Scientist: The target is a Lacal_2735 family protein from Nonlabens dokdonensis, possibly one domain of it: MLTMQKNPDTFHTDLTQLERLEKRYCSLMKQSFEAALKDRDYSDALNDKALEIKEDIDLIRSKICSD

The starting binder is an antibody Fv, numbered sequentially along each chain: VH: EVQLQQSGPELVKPGASVKISCKASGYNINDHAMNWVKQSHGKNLEWIGLIIPDADATRYNQKFKGKATLTVDKSSRTAYMELLSLTSEDSAVYYCARTDIDESAFDVWGAGTTVTVSS VL: DIQMTQTTSSLSASLGDRVTISCRASQDISNRLHWYQQKPDGTVNLLIFYASKLHSGVPSRFSGSGSGTDYSLTISNLEQEDIATYFCQQDYSPPRTFGGGTKLEIK

The two are predicted to dock like this:
Amino acid sequence: MLTMQKNPDTFHTDLTQLERLEKRYCSLMKQSFEAALKDRDYSDALNDKALEIKEDIDLIRSKICSD
Amino acid sequence: EVQLQQSGPELVKPGASVKISCKASGYNINDHAMNWVKQSHGKNLEWIGLIIPDADATRYNQKFKGKATLTVDKSSRTAYMELLSLTSEDSAVYYCARTDIDESAFDVWGAGTTVTVSS
Amino acid sequence: DIQMTQTTSSLSASLGDRVTISCRASQDISNRLHWYQQKPDGTVNLLIFYASKLHSGVPSRFSGSGSGTDYSLTISNLEQEDIATYFCQQDYSPPRTFGGGTKLEIK
Repeated sequence: MLTMQKNPDTFHTDLTQLERLEKRYCSLMKQSFEAALKDRDYSDALNDKALEIKEDIDLIRSKICSD
Repeated sequence: EVQLQQSGPELVKPGASVKISCKASGYNINDHAMNWVKQSHGKNLEWIGLIIPDADATRYNQKFKGKATLTVDKSSRTAYMELLSLTSEDSAVYYCARTDIDESAFDVWGAGTTVTVSS
Repeated sequence: DIQMTQTTSSLSASLGDRVTISCRASQDISNRLHWYQQKPDGTVNLLIFYASKLHSGVPSRFSGSGSGTDYSLTISNLEQEDIATYFCQQDYSPPRTFGGGTKLEIK
């Protein structure tokens, strides 16, 4: 079994980055939704970026939640 | 500290184009849209458009489509605005301004770049 | 486009005065209204966002109020450094639009 050692500075940094990315994800999703009917290409670009951010969020959550 | 450093004043001839820059420092540019604002006659402010560096997405005020082109070089943390087919009506001070992380207000502004189109 | 109107283009007041600057939108903008200060040297600062929220580092003598179509910026206890032009700006509907500005002078 590979045991991950949590560095206290890394844990704090990961939580800070998670909060930042979650806020960014919500912001991009809201903007994408608001633009969807009037500016489809812009809306799609924001949605694509939000999905990339969601993947990063999931990665950090997995890291934080590991024992 | 968060700073937006704009390029210096430009004196250009009618019909030419100009490209002005806005270098960002002190924050992660991938978290914020960069906006451009025109100030005419030292009074009237007009939003030109924005670029979202992390999404490679632009949005323009319809009034400025065909006049302005917004780009960003993420490696140098520098946003650019190119103005095409200049006329005397393009003489103005141009600001870059970032949108805050909640995508609402412009919380940091550059010092402005004066563009003068000589007749 | 949503038109933003600041009917007072120039305002003169004394140090220590309470000054109110008005901004009207051509339609309801649901408190999506921000106030900026432009100093005589051209420097632009955010003062108030979402109609009434004070931006970090802005003196508490600045306050914002209003709703719907009618909004106000109030400066209580005017200081010399408050000589500037004040702009309102909506972000309810693209394009973002600004009021024409109100120039504040100390007499």

How does it sit?

Colleague: All structures and binding effects here are computed, not measured. The binder lies against a largely helical surface. Heavy Asn30, Asp31, Asp54 and Glu103 meet target Arg24, and heavy Asp31 also pairs with target Arg20. In CDR-H2, heavy Leu50, Ile52, Ala57 and Arg59 surround target Tyr42, with Arg59 forming a salt bridge to target Asp39. Light Arg32 sits near a like charge, target Lys30.

Scientist: What does heavy D54L with light S93D do?

Colleague: Predicted binding is stronger, making this the running best. Heavy Asp54 pairs with target Arg24 and touches Lys49; leucine instead nestles among target Leu28, Ile53, Arg24 and Lys49. Those basic residues have long hydrocarbon stems, so the site plausibly suits a nonpolar group. Light position 93, previously free, gains a salt bridge to target Lys38. Either change could be responsible.

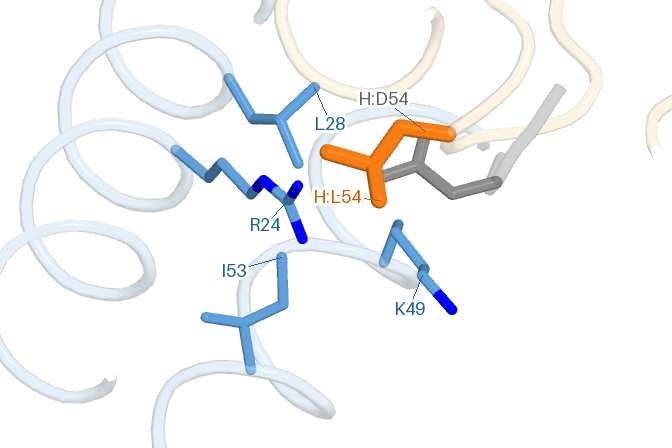
Heavy D54L beside target Arg24, Leu28, Lys49 and Ile53, with the old side chain gray, the new one orange and target residues blue. Each close-up shows one of several predicted models, with close polar atoms joined by dashes; the text follows the consensus of the predictions, so the two can differ.

Scientist: And heavy L54N/A57V on top of that?

Colleague: It ranks far worse, in a different pose. Asparagine loses the leucine's packing and only grazes target Gln31, while heavy position 57 moves from target Tyr42 to Ala45 and Lys49. Added polarity at 54 or added bulk at 57 may unseat the loop.

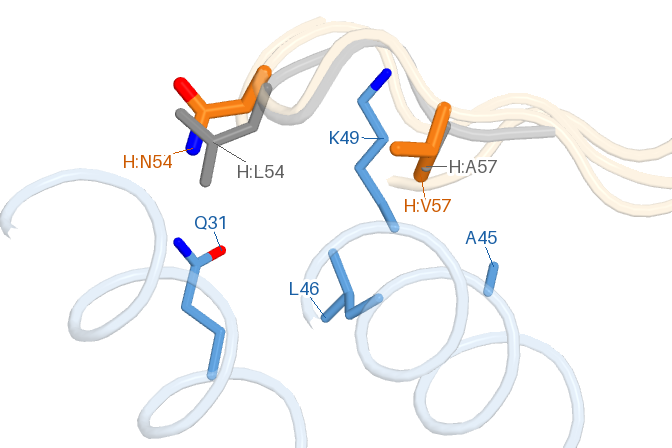
Heavy L54N/A57V near target Gln31, Ala45, Leu46 and Lys49, with the old binder laid onto the new pose.

Scientist: What about heavy D31Y/I52L/D102F?

Colleague: The predicted effect is strongly negative, and no reliable pose emerges. Tyrosine cannot keep heavy Asp31's salt bridge to target Arg24. The other changes reshape the side chain against target Tyr42 and Leu46 and put a ring where heavy Asp102 meets target Ser27. The culprit is unclear.

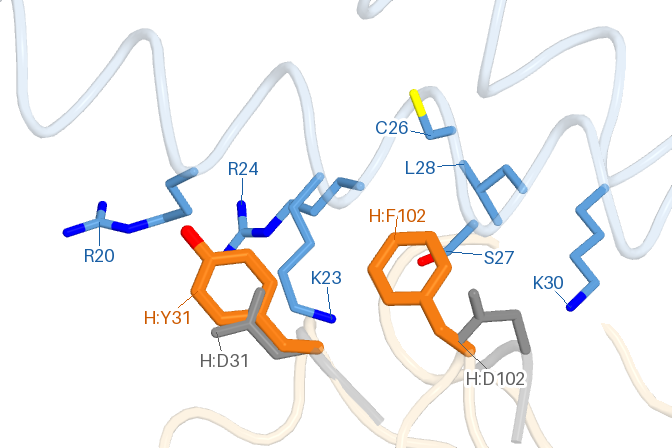
Heavy D31Y/D102F laid onto the earlier pose, near target Arg20, Arg24, Ser27 and Lys30.

Scientist: How does heavy T58I/I101L fare?

Colleague: It ranks better and becomes the running best. Heavy position 58 skims target Tyr42 either way. At heavy 101, packing moves from target Ser27 and Leu28 to Arg24 and Ser27, while heavy Ile52 loses target Leu46. These small shifts don't clearly explain the gain.

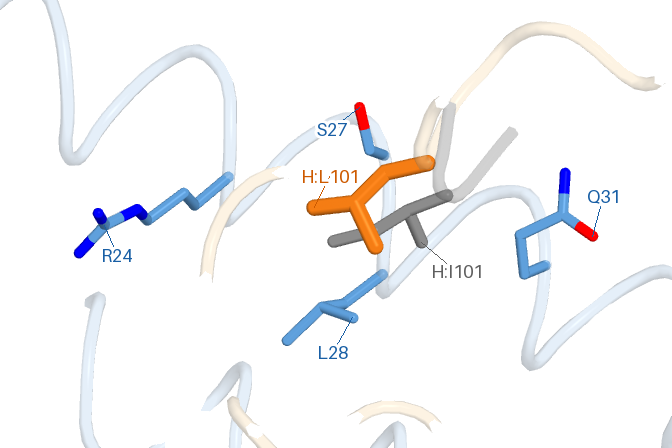
Heavy I101L beside target Arg24, Ser27, Leu28 and Gln31.

Scientist: Then heavy N30Q/L101T?

Colleague: Predicted binding is about the same, so the running best stays. Heavy Asn30's faint contact with target Arg24 disappears, as does heavy Leu101's packing against target Arg24 and Ser27. The pose differs, though, so the tie says little about what those contacts are worth.

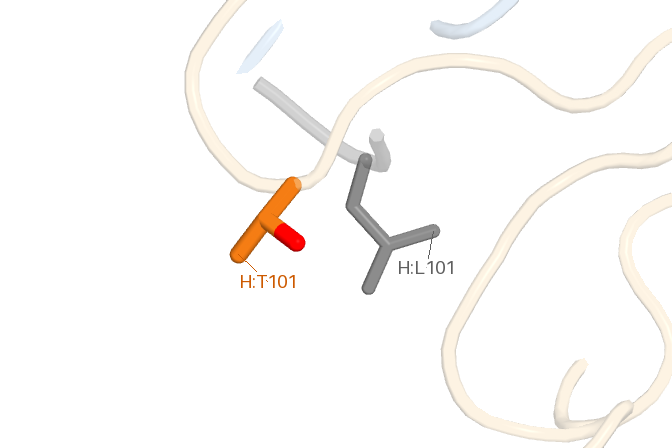
Heavy L101T, with the old binder laid onto the new pose and no target residue close enough to draw.

Scientist: And heavy L54M/A55L?

Colleague: This mutant is expected to be a weaker binder. The pose changes, and methionine makes no lasting contact in place of heavy Leu54. Heavy position 55, formerly against target Leu46 and Lys49, now touches Leu28 and Leu46 and makes a backbone hydrogen bond to Arg24. The larger residue may displace its neighbor from the nonpolar patch.

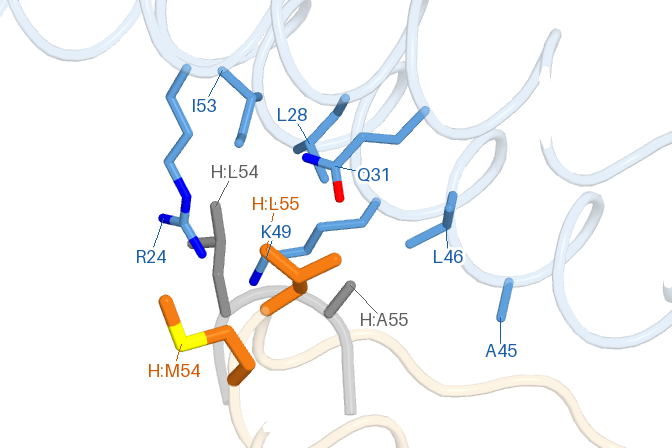
Heavy L54M/A55L among target Arg24, Leu28, Leu46, Lys49 and Ile53.

Scientist: What happens with heavy N28D/A105F and light R96K?

Colleague: The predicted effect is positive, and all three carry forward in the running best. Heavy Asn28 only brushes target Arg24, whereas aspartate, similar in shape but charged, forms a salt bridge. Heavy 105 and light 96 have no consistent target contact before or after, though heavy Glu103 gains packing against target Tyr42. The bridge is the most visible explanation, but indirect effects are possible.

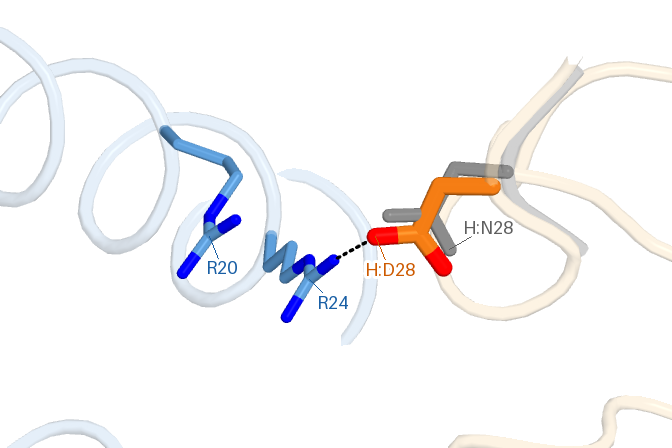
Heavy N28D beside target Arg20 and Arg24.

Scientist: How about heavy D28T/D102A?

Colleague: Predicted binding is much weaker. Threonine gives up the bridge to target Arg24. Alanine loses heavy Asp102's hydrogen bond to target Ser27 and its backbone bond to Gln31. The pose shifts, and heavy Glu103 lets go of target Gln31 and Tyr42, suggesting that these polar contacts support one another.

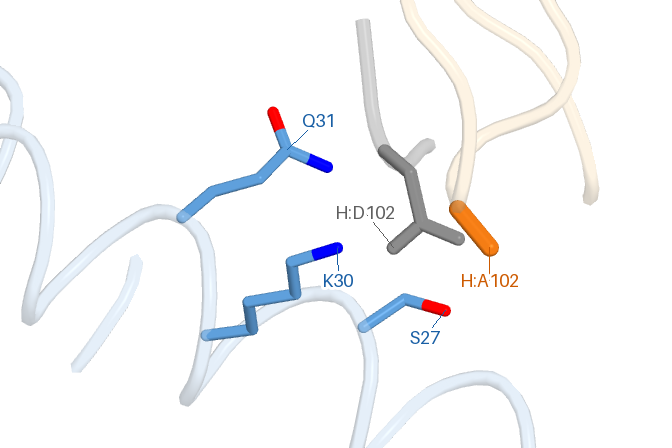
Heavy D102A near target Ser27, Lys30 and Gln31.

Scientist: And heavy D31T/L50Y/A57S?

Colleague: It ranks far worse, with no dependable pose. The changes remove heavy Asp31's charge opposite target Arg24, enlarge a side chain lying against target Tyr42, and add a hydroxyl where heavy Ala57 touches target Tyr42 and Leu46. Any of these could hurt.

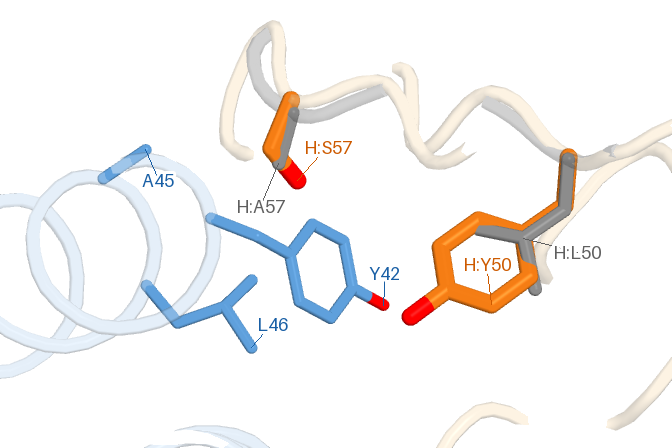
Heavy L50Y/A57S laid onto the earlier pose, beside target Tyr42, Ala45 and Leu46.

Scientist: What does heavy L54D/I58L give?

Colleague: The predicted effect is negative. The restored aspartate forms salt bridges with target Arg24 and Lys49 but abandons Leu28 and Ile53, and heavy Asp28 loses its own bridge to Arg24. Heavy position 58 remains peripheral. I infer that filling the nonpolar patch is worth more than pairing with the charges around it.

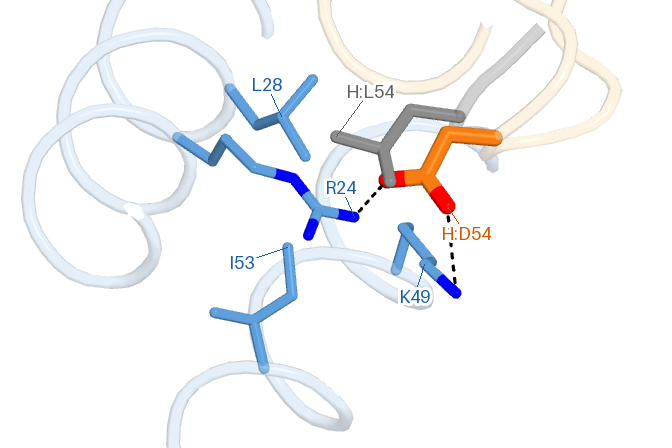
Heavy L54D among target Arg24, Leu28, Lys49 and Ile53.

Scientist: And heavy R59Q/L101H?

Colleague: That is expected to be a much weaker binder. Glutamine still lies against target Tyr42, but reduces the salt bridge with target Asp39 to a hydrogen bond. Histidine trades heavy Leu101's packing for glancing contacts with target Lys23, Ser27 and Gln31. Heavy Asp102 and Glu103 also lose their hold on target Gln31, so the damage may spread through CDR-H3.

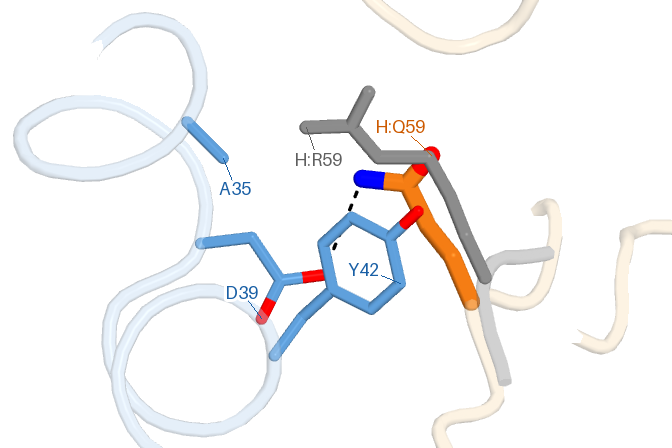
Heavy R59Q beside target Ala35, Asp39 and Tyr42.

Scientist: What about heavy L54M/A55E?

Colleague: Predicted binding is far weaker, and the pose is too uncertain to read. Heavy Ala55 sits against target Leu46 and Lys49. Glutamate might seem a match for the lysine, but it would bring bulk and charge beside the leucine. Methionine at heavy 54 could share the blame.

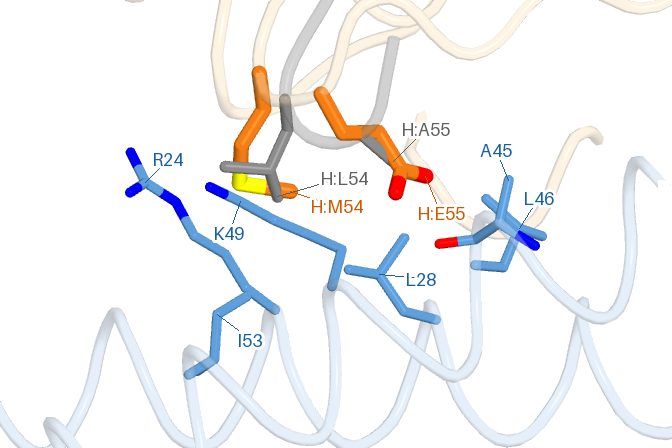
Heavy L54M/A55E near target Leu28, Leu46, Lys49 and Ile53.

Scientist: How does heavy D28Y/R59S with light D93Y do?

Colleague: It ranks far worse. Heavy Tyr28 rests on target Arg20, heavy Ser59 on target Tyr42, and light Tyr93 on target Lys38, but the salt bridges to target Arg24, Asp39 and Lys38 from those positions are gone. Packing apparently cannot replace them all, and CDR-H3 loses hydrogen bonds too.

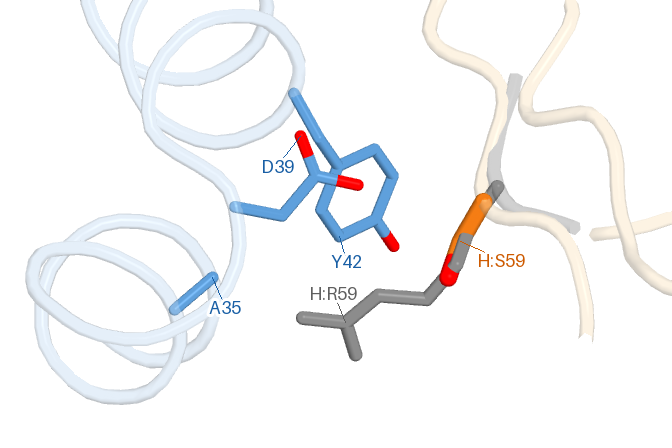
Heavy R59S beside target Ala35, Asp39 and Tyr42.

Scientist: And heavy A55P/I58Y/E103K?

Colleague: Predicted binding is weaker, in another pose. Proline touches target Leu28 and Leu46 instead of Leu46 and Lys49, and heavy position 58 still makes only fleeting contacts. Lysine loses heavy Glu103's packing with target Gln31 and Tyr42 and its hydrogen bond to that tyrosine. The charge reversal or a stiffer CDR-H2 could be at fault.

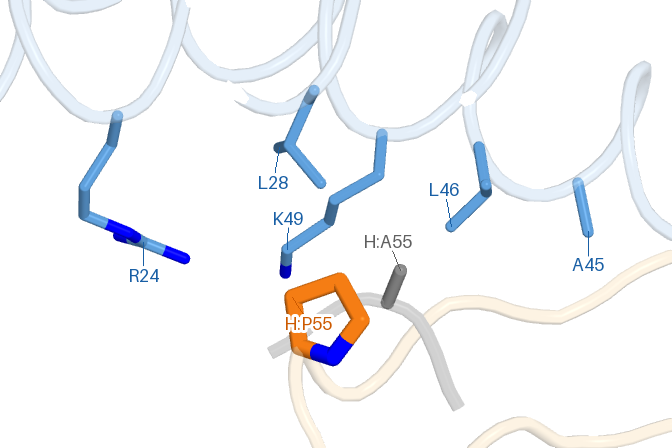
Heavy A55P near target Leu28, Leu46 and Lys49.

Scientist: What about heavy L101Y with light D93Y?

Colleague: The predicted effect is strongly negative. Heavy Tyr101 leaves target Arg24, lies against Ser27, Leu28 and Gln31, and makes a backbone hydrogen bond to Gln31. However, heavy Asp102 loses its bond to target Ser27, and light Tyr93 merely leans on target Lys38. The new contacts seem not to repay the lost polar ones.

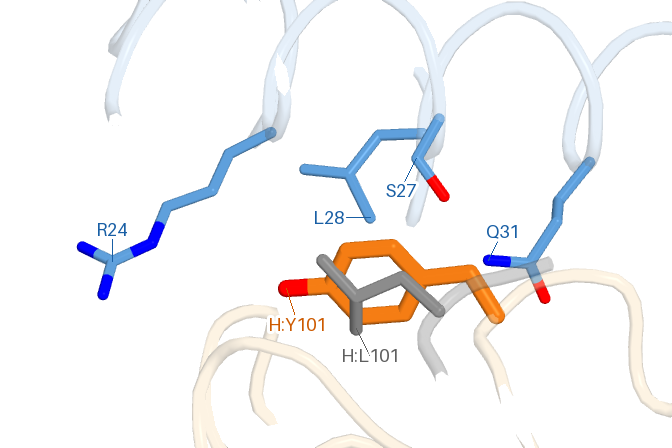
Heavy L101Y beside target Arg24, Ser27, Leu28 and Gln31.

Scientist: And heavy L101E with light D93S?

Colleague: It is expected to be a far weaker binder. Glutamate swaps the leucine's packing for a salt bridge to target Lys23 and a backbone bond to Ser27, but heavy Asp102 loses its bonds to target Ser27 and Gln31. Light Ser93 offers target Lys38 only a hydrogen bond. Disturbing CDR-H3 and removing that charge may both count.

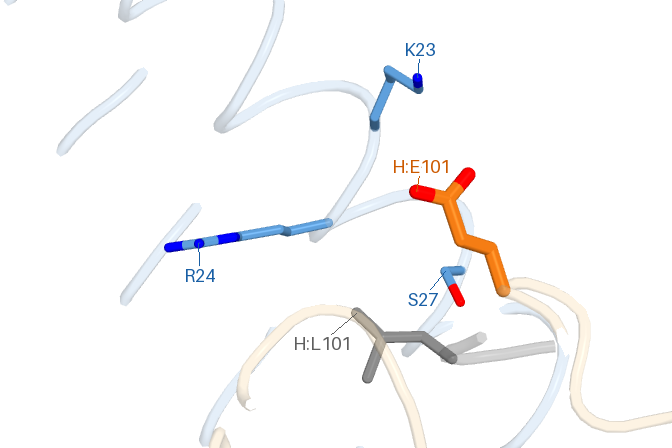
Heavy L101E beside target Lys23, Arg24 and Ser27.

Scientist: Which design comes out best overall?

Colleague: The one carrying heavy N28D/D54L/T58I/I101L/A105F and light S93D/R96K. It ranks far better than the start, with a confidently predicted interface: VH: EVQLQQSGPELVKPGASVKISCKASGYDINDHAMNWVKQSHGKNLEWIGLIIPLADAIRYNQKFKGKATLTVDKSSRTAYMELLSLTSEDSAVYYCARTDLDESFFDVWGAGTTVTVSS VL: DIQMTQTTSSLSASLGDRVTISCRASQDISNRLHWYQQKPDGTVNLLIFYASKLHSGVPSRFSGSGSGTDYSLTISNLEQEDIATYFCQQDYDPPKTFGGGTKLEIK

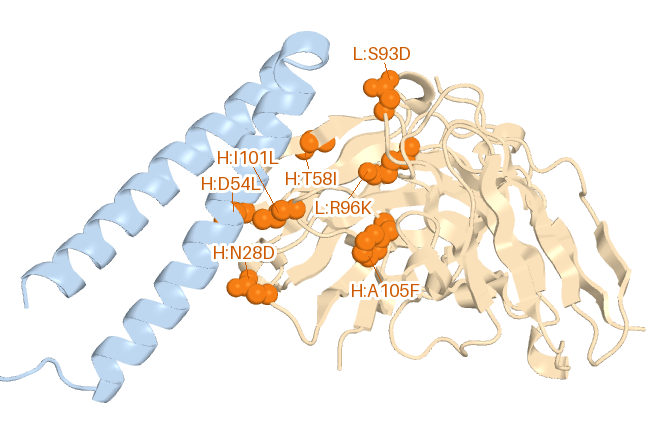
The whole final complex, target pale blue and binder pale orange, with side chains that differ from the start as orange spheres.

Scientist: So what does this target want from a binder?

Colleague: The predictions favor a nonpolar core with matched charges around it, though every mutant combines changes, so single preferences are inferred. Leucine at heavy 54 covers target Leu28 and Ile53, small alanines at heavy 55 and 57 fit against target Leu46, and heavy Leu50 and Ile52 flank target Tyr42. Around them, the predictions favor aspartates at heavy 28 and 31 for target Arg24, aspartate at light 93 for target Lys38, and arginine at heavy 59 for target Asp39. In CDR-H3, heavy Asp102 and Glu103 supply hydrogen bonds to target Ser27, Gln31 and Tyr42. Leucine suits heavy 101, although a threonine mutant ties in another pose.

The predictions disfavor neutralizing those charge pairs, replacing heavy Leu54 even with methionine, enlarging heavy 55 or 57, and putting a ring or an acid at heavy 101. They also caution against adding a salt bridge where it costs existing packing or hydrogen bonds.